Substitutions in a nanobody designed against a Thermomonas DUF3592 domain-containing protein

The target is a DUF3592 domain-containing protein from Thermomonas.

Target sequence: MLSWIRKWLYALAMLGGLIIAAWWAMQQTSSYTRLEALIQRHPVVADEVGQVSSIRLPFFGYGVDVTDGRMDPNFRVRVVGSKGEGVVRADFVDGAIADAILITPGGHAIPLVIPR

Starting nanobody, numbered sequentially rather than by an antibody scheme: QVQLVESGGGVVQPGRSLRLSCAASGSISGINNMGWYRQAPGKQRELVASIAVDGSGTNYADSVKGRFTISRDNSKNTMYLQMNSLKPEDTAVYYCYAYKNYSGGYYDYDGHPYWGQGTQVTVSS

Predicted complex (target, then binder):
């Protein structure tokens, strides 16, 4: 009985380690780097959130859609700036940002027009 | 799904007024935010104004504060932009948008924007 509990604790620790590793690995992708660059330079983000001081990916703030063998990530990041905290959701299709939304500190949902 | 039809654009002299309308139709349940973007020739689209459908607030670009007023008629599912004291710098194609949360989403950002086709506003002497 006690060894079963210990085995379950090890399994939970292994699962937690995999979640952290996946979360860390998603932040190393080119898609995530491009999203950070967009957030830092987008004029609507600057107007609504102010000067950006941090961009944080929650542990479950990402997903991956698989379509016809293509893996398309999505991200929901917290953006902290001088005017408050917002959320940016970005969906990728074929390596490019297909859709992006800013939830402002005031609670307004504003679509982000993506520069070419 | 959601269709947005803009109207009210045109050519006016500086200092005059225009009122833009954006009528929403189709599957409009779940729209929680509407607003206006504009795009001048050779420039990127910029946010002009937004309004929360629940009446919790409005937002304006600094360049239009005090001159433009956004409002919404809930009974007609129509949003308006009253543009006063128009300047040549306001010349652009104005696009309305509506942000709709989709059914089953957990978060405010689990929705989708819809766009109109745009209406031309030209301010010229």
């Amino acid at each position: 009985m006690l060894s079963w509990i210990r085995k379950w604790l090890y399994a939970l620790a292994m699962l937690g380690g995999l979640i952290i590793a996946a979360w860390w690995a998603m932040q190393q992708t080119s898609s995530y780097t491009r999203l950070e660059a967009l957030i830092q330079r987008h004029p609507v983000v600057a107007d609504e959130v102010g000067q950006v001081s941090s961009i944080r990916l929650p542990f479950f703030g990402y997903g991956v859609d698989v379509t016809d063998g293509r893996m398309d990530p999505n991200f929901r990041v917290r953006v902290v700036g001088s005017k408050g905290e917002g959320v940016v959701r970005a969906d990728f299709v074929d390596g490019a940002i297909a859709d992006a939304i800013l939830i402002t500190p005031g609670g307004h949902a504003i679509p982000l027009v993506i520069p070419r | 799904q959601v269709q947005l039809v803009e109207s009210g654009g045109g050519v006016v002299q500086p200092g005059r007024s225009l009122r833009l309308s954006c009528a929403a139709s189709g599957s409009i349940s779940g729209i929680n935010n509407m607003g206006w973007y504009r795009q001048a020739p050779g420039k990127q689209r910029e946010l002009v104004a937004s309004i929360a459908v629940d009446g919790s607030g409005t937002n304006y670009a600094d360049s239009v504060k005090g001159r433009f007023t956004i409002s919404r008629d809930n009974s007609k599912n129509t949003m308006y932009l009253q543009m006063n004291s128009l300047k040549p710098e306001d010349t652009a194609v104005y696009y309305c948008y509506a942000y709709k949360n989709y059914s089953g989403g957990y978060y405010d950002y689990d929705g989708h924007p819809y766009w109109g086709q745009g209406t031309q506003v030209t301010v010229s002497s």

All structures and binding outcomes described here are computational predictions, and none has been measured.

Trial 1 introduces Tyr106Pro into CDR3 of the starting binder, which is the initial reference. Tyr106 has no stable contact with the target. Predicted binding strength is lower than for the reference. The proline also stays clear of the target, while binder Asp110 gains a salt bridge to target Arg76. The contacts do not explain the loss, though proline may restrict the loop unfavorably.

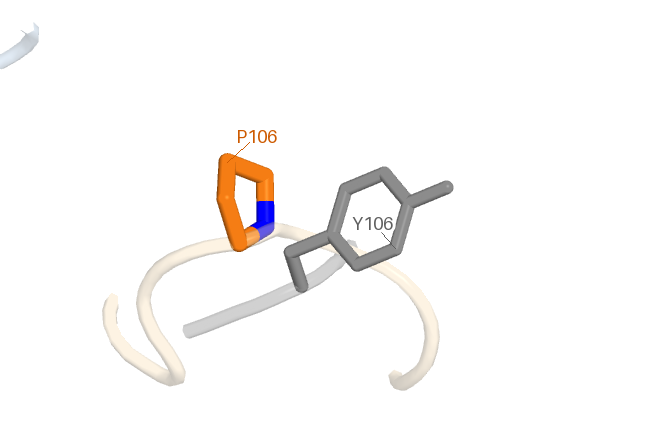
Binder substitution Tyr106Pro, with the old side chain in gray and the new one in orange; target residues, blue in close-ups, are too distant to appear here. Each close-up shows one of several predicted models, with close polar atoms joined by dashes; only those that persist from model to model count as bonds in the text.

Trial 2 makes Gly111Lys in CDR3, where the glycine backbone hydrogen-bonds to target Arg89. The substitution makes modelled binding weaker. The lysine forms a salt bridge with target Asp65 and lies against target Asp91, but the backbone bond disappears and binder Tyr109 leaves target Arg76 and Val87. The new charge pair apparently cannot compensate for disturbing this stretch of the loop.

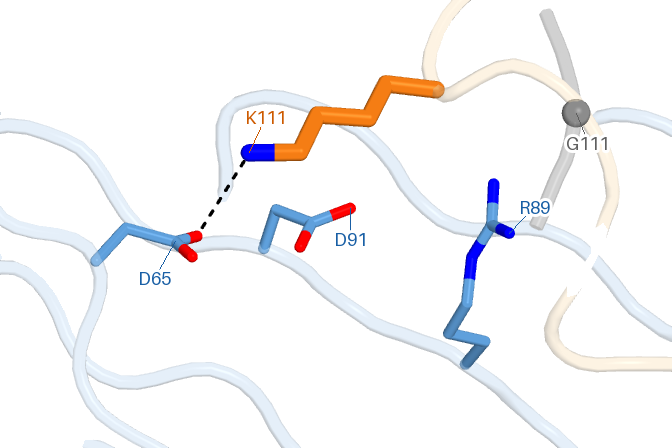
Gly111Lys with target Asp65, Arg89 and Asp91, the old binder superimposed on the new pose.

Trial 3 combines Asn33Lys, Ile51Leu, Thr58Asn and Asp108Phe. Binder Asn33 rests on target Ala109 and binder Asp108 on target Ile103, while the other two have no steady partners. If these substitutions were made, binding would probably be severely compromised. The variant cannot be placed reliably on the target, and no single change can be blamed.

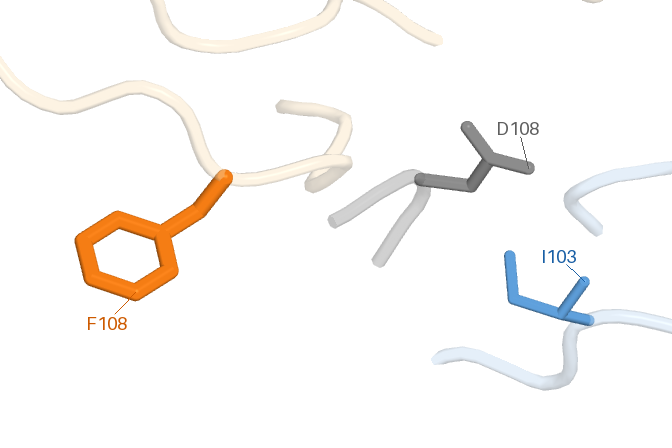
Asp108Phe with target Ile103, the variant superimposed on the earlier pose.

Trial 4 makes Asp108Gly, removing the CDR3 side chain that touches target Ile103. Computed binding strength falls below that of the reference. The glycine only grazes target Arg76, and binder Tyr109 loses its packing against target Arg76, Val87 and Arg89, although binder Asp110 again gains its salt bridge. A more flexible loop may hold the neighboring tyrosine less well.

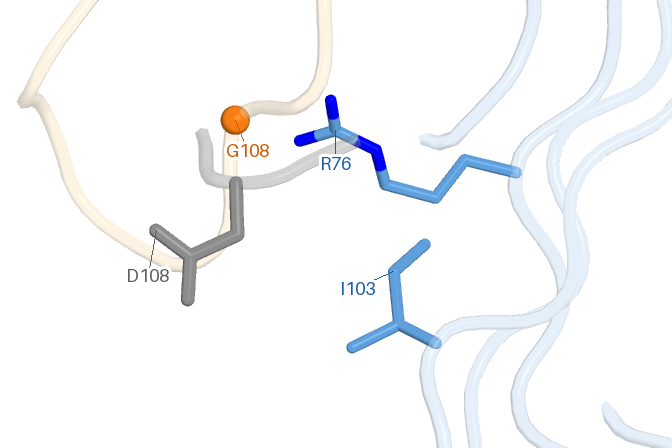
Asp108Gly with target Arg76 and Ile103.

Trial 5 makes Pro113Gly in CDR3, where the proline ring sits against target Ile101 and Pro111. This is predicted to make binding much weaker. No dependable bound structure emerges. Glycine removes a nonpolar surface and frees the backbone, and either effect could unsettle the loop over these hydrophobic residues.

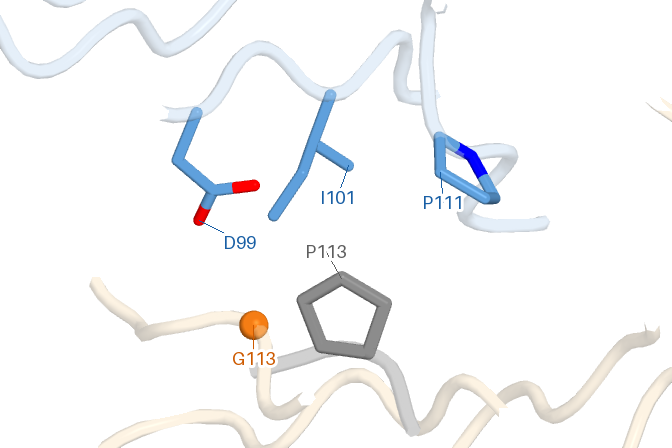
Pro113Gly with target Asp99, Ile101 and Pro111.

Trial 6 makes Asn32Lys in CDR1, where the asparagine lightly touches target Ala109. With this substitution, binding would be expected to improve, and the variant becomes the reference. The lysine itself only brushes target Gly107. However, binder Asn33 gains packing on target His108 and a hydrogen bond to the backbone of target Ala109, and binder Ser56 bonds to the same histidine. The benefit may therefore come indirectly, from better seating of nearby residues.

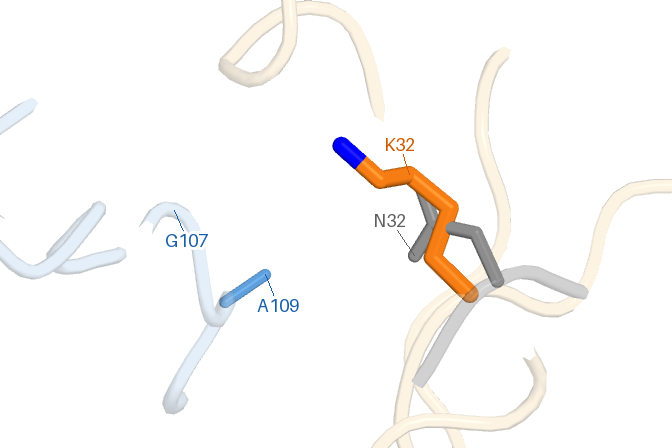
Asn32Lys with target Gly107 and Ala109.

Trial 7 makes Gly57Ser in CDR2, where the glycine is just within reach of target His108. Predicted binding strength is higher than for the reference, so Ser57 is carried forward with Lys32. The serine takes over the hydrogen bond to target His108 from binder Ser56. Binder Lys32 now bonds to the backbone of target Gly107 and lies against target Ala109, and framework Tyr37 reaches target Ile110. A small polar side chain seems well suited to the histidine.

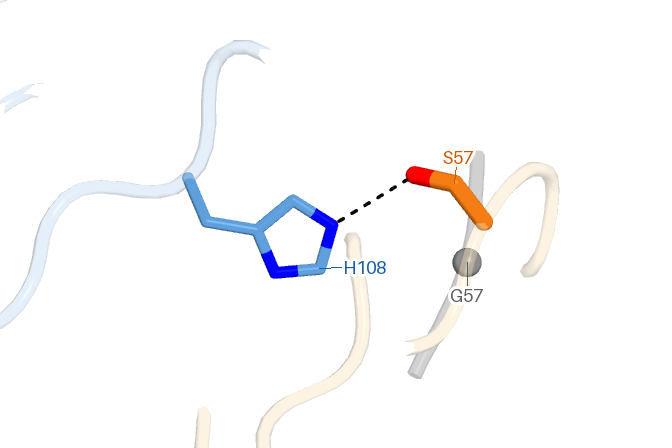
Gly57Ser with target His108.

Trial 8 combines Asn33Trp, Asn59His, Tyr97Leu and Tyr109Gln. In the reference, Asn33 engages target His108 and Ala109, Asn59 bonds to target Glu48, Tyr97 contacts target Ala109 and Pro111, and Tyr109 spans target Arg76, Val87, Arg89 and Ile103. Together the substitutions make modelled binding far weaker. No reliable pose is found, plausibly because several attachment points change at once.

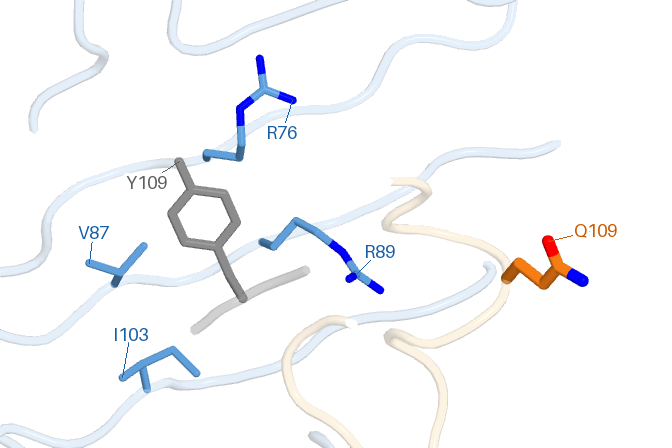
Tyr109Gln with target Arg76, Val87, Arg89 and Ile103, the variant superimposed on the earlier pose.

Trial 9 combines Lys32Tyr, Ala52Leu, Tyr99Phe and Asp108Pro. Beforehand, Lys32 contacts target Gly107 and Ala109, Ala52 grazes target His108, Tyr99 rests on target Ile101 and Ala109, and Asp108 touches target Ile103. If these changes were made, binding would probably be about the same, and the reference is retained. Leu52 packs against target His108, and Phe99 extends its contacts to target Ile110 and Pro111. Tyr32 lacks the lysine's hydrogen bond and Pro108 has no stable partner, so gains and losses may cancel.

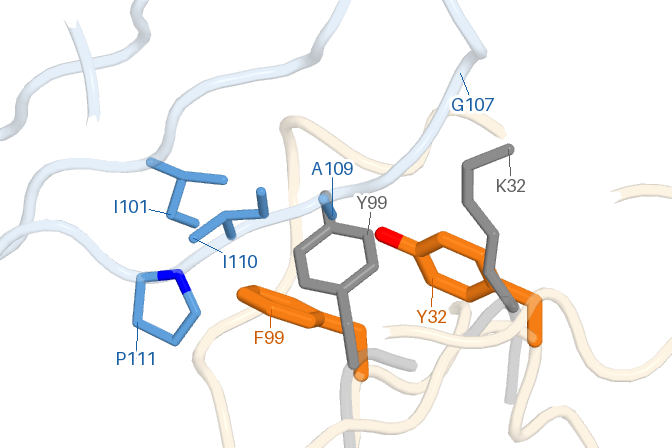
Tyr99Phe and Lys32Tyr with target Ile101, Gly107, Ala109, Ile110 and Pro111.

Trial 10 makes Asp108Pro alone, again replacing the aspartate beside target Ile103. Binding strength in the model seems lower than for the reference. The proline loses that contact, and binder Lys32 and Tyr97 lose their hydrogen bonds to the target backbone, while binder Asp110 pairs with target Arg76. The other substitutions in trial 9 may thus have collectively offset a cost of the proline.

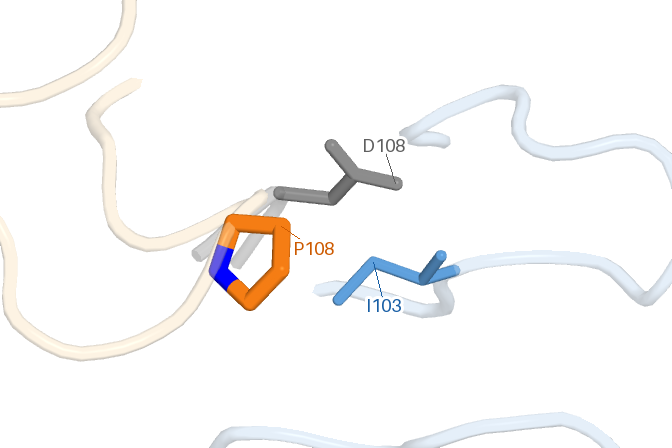
Asp108Pro with target Ile103.

Trial 11 combines Lys32Asn, Ala52Lys, Asp108Pro and Pro113Ala. The outgoing Lys32 contacts target Gly107 and Ala109, Ala52 skims target His108, Asp108 touches target Ile103, and Pro113 lies on target Ile101 and Pro111. The combination makes predicted binding stronger, and all four changes join Ser57 in the new reference. Lys52 bonds to the backbone of target Gly106 and lies along target Gly107 and His108, while the restored Asn32 has no steady contact. Pro108 now does pack against target Ile103, and Ala113 retains target Pro111. Lysine's long aliphatic chain and terminal amine could suit both the surface and the carbonyls of this target turn, but its contribution is not isolated.

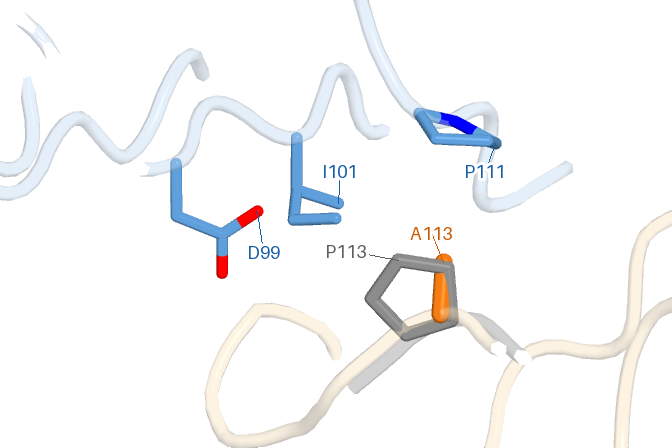
Pro113Ala with target Asp99, Ile101 and Pro111.

Trial 12 combines Lys52Tyr, Ser57Gly, Tyr99Phe and Ser103Gly. Lys52 covers target Gly106 to His108, Ser57 bonds to that histidine, Tyr99 contacts target Ile101 and Ala109, and binder Ser103 has no regular partner. These substitutions would be expected to compromise binding greatly. The bound arrangement is too uncertain to interpret, although changing two partners of target His108 together is a possible cause.

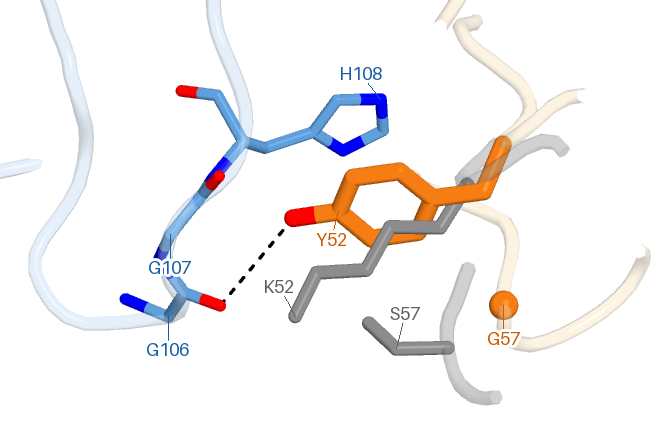
Lys52Tyr and Ser57Gly with target Gly106, Gly107 and His108.

Trial 13 makes His112Asn in CDR3, where the histidine has marginal contact with target Asp99. Computed binding strength is lower than for the reference. The asparagine keeps that marginal contact, but binder Pro108 comes away from target Ile103. This suggests that the histidine helps shape the loop.

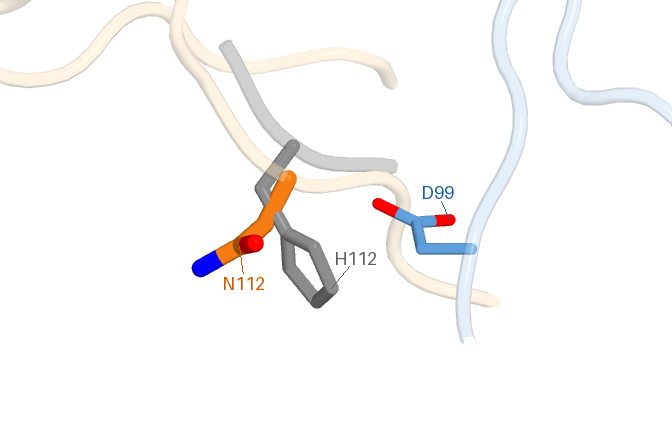
His112Asn with target Asp99.

Trial 14 applies Tyr106Pro to the current reference, in which the tyrosine still has no stable target contact. The substitution makes predicted binding weaker. As in trial 1, the proline finds no partner and binder Asp110 gains a salt bridge to target Arg76. The repeated result points to an effect on loop conformation, since no lost contact accounts for it.

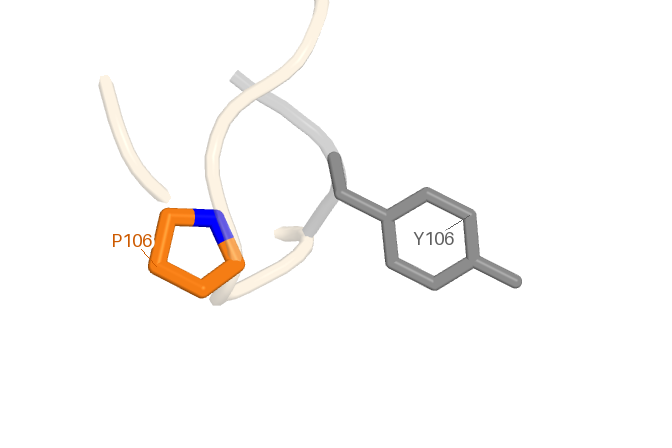
Tyr106Pro, the old binder superimposed on the new pose, with no target residue near enough to draw.

Trial 15 applies Asn32Lys to the current reference, where Asn32 does not steadily touch the target. If it were made here, binding would probably be compromised. The lysine gains no contact, so the contacts leave the reversal from trial 6 unexplained. One possibility is that binder Lys52 already occupies the region around target Gly107, making a second positive charge unhelpful.

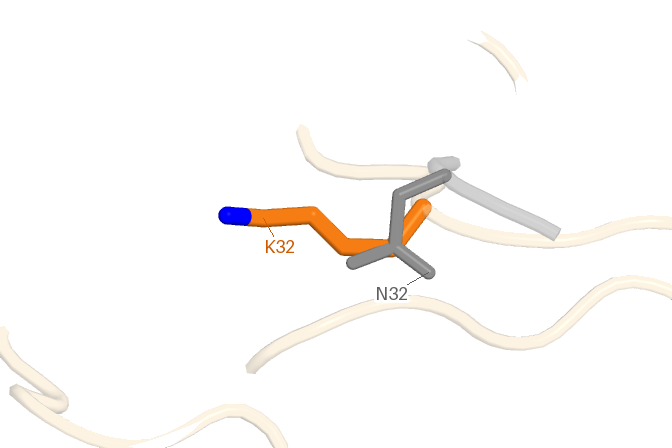
Asn32Lys, with no target residue near enough to draw.

Trial 16 combines Lys52Arg, Tyr99Ser, Pro108Thr and Gly111Asn. Lys52 engages target Gly106 to His108, Tyr99 covers target Ile101 and Ala109, Pro108 touches target Ile103, and the Gly111 backbone bonds to target Arg89. Predicted binding strength is far below that of the reference. Arg52 keeps only target His108, Ser99 gains a bond to the backbone of target Ala109 but loses target Ile101, and Thr108 leaves target Ile103. Asn111 lies against target Arg89 and Ile101 without the backbone bond. The decline may reflect several of these losses together.

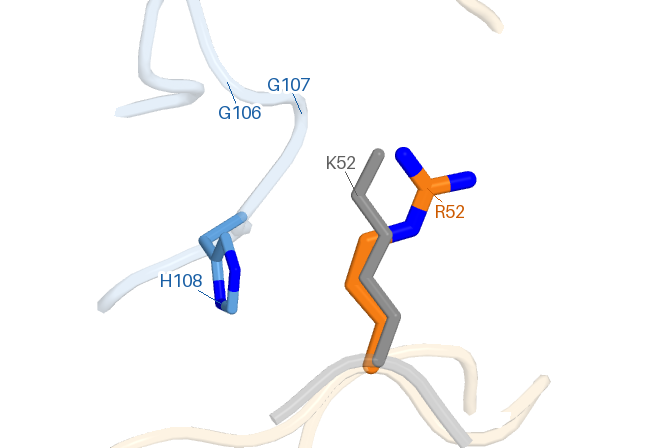
Lys52Arg with target Gly106, Gly107 and His108.

Trial 17 combines Lys52Tyr, Val53Ala, Pro108Asp and Ala113Pro. Lys52 lies along target Gly106 to His108, Val53 has no consistent contact, Pro108 meets target Ile103, and Ala113 meets target Pro111. The set makes modelled binding much weaker. Tyr52 bonds to the backbones of target Gly106 and Gly107, and Pro113 regains target Ile101, but Asp108 lacks a partner and framework Trp115 loses target Val113. These mixed changes do not readily explain so large a decline.

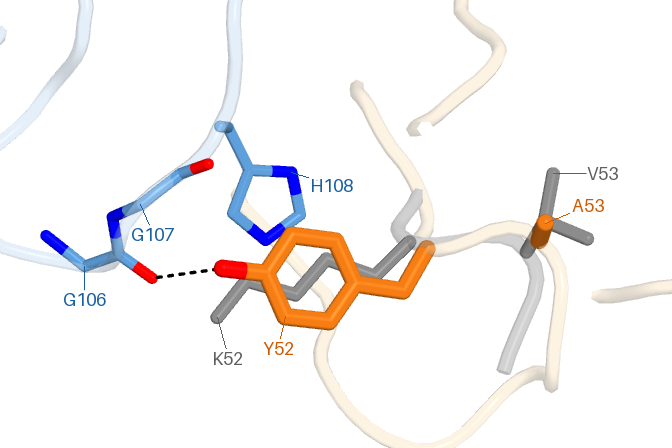
Lys52Tyr and Val53Ala with target Gly106, Gly107 and His108.

Trial 18 combines Thr58Val, Asn59Gln, Tyr97Phe and Gly111Glu. Thr58 grazes target His108, Asn59 touches that histidine and bonds to target Glu48, Tyr97 rests on target Pro111, and Gly111 bonds to target Arg89. With these substitutions, binding would be expected to suffer greatly. The binder adopts a different pose, in which Gln59 bonds to the backbones of target Pro111 and Val113 and Glu111 only brushes target Ile103 and Ala109. Phe97 keeps target Pro111, and Val58 has no stable partner. Losing the two original hydrogen bonds could be either a cause or a result of the shift.

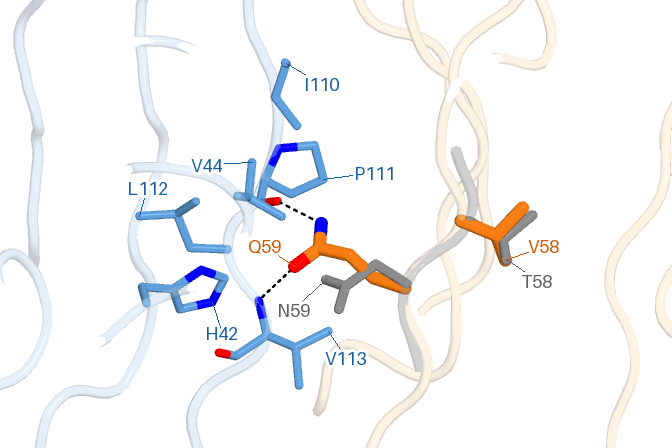
Asn59Gln and Thr58Val with target His42, Val44 and Ile110 to Val113, the old binder superimposed on the new pose.

The best design overall is that of trial 11, which differs from the start by Ala52Lys, Gly57Ser, Asp108Pro and Pro113Ala. It is predicted to bind far better than the starting nanobody, and its interface is modelled with confidence.

Final sequence: QVQLVESGGGVVQPGRSLRLSCAASGSISGINNMGWYRQAPGKQRELVASIKVDGSSTNYADSVKGRFTISRDNSKNTMYLQMNSLKPEDTAVYYCYAYKNYSGGYYPYDGHAYWGQGTQVTVSS

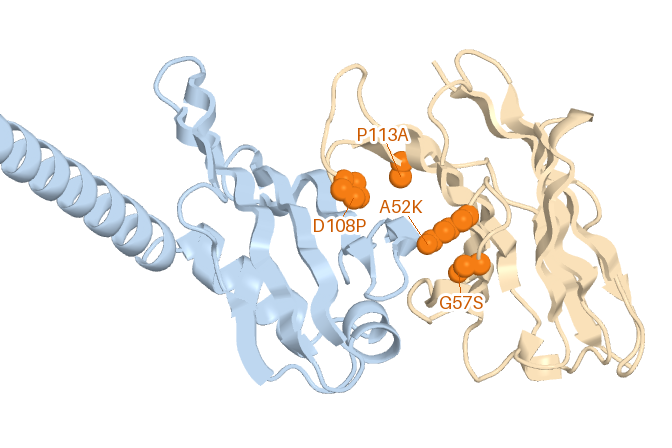
The final complex, with the target in pale blue, the binder in pale orange and the side chains that differ from the start as orange spheres.

The predictions favor a binder that combines polar contacts around target Gly106 to Ala109 with nonpolar coverage of the adjoining surface. In the binder, small hydrogen-bonding residues at Asn33, Ser50, Ser57 and Asn59 surround target His108, with Asn59 also bonding to target Glu48, and the long Lys52 reaches the target backbone. Of these, only Ser57 is supported by a single substitution. Binder Tyr37, Leu47, Tyr97, Tyr99 and Trp115 supply aromatic and aliphatic surfaces for target Val44, Ile101, Ile110, Pro111 and Val113, although the framework positions are never varied.

In CDR3, the predictions favor keeping Tyr109 against target Arg76, Val87 and Arg89, and glycine at binder position 111, where every replacement loses the backbone hydrogen bond. Binder position 113 appears to need a small nonpolar side chain, proline or alanine, and Pro108 is supported only in combination with other changes. The predictions argue against glycine at binder positions 108 and 113, proline at 106, asparagine at 112, and adding Lys32 to the design that carries Lys52. They also argue against trading established packing or backbone hydrogen bonds for a salt bridge, since every variant that gains one is predicted to bind more weakly.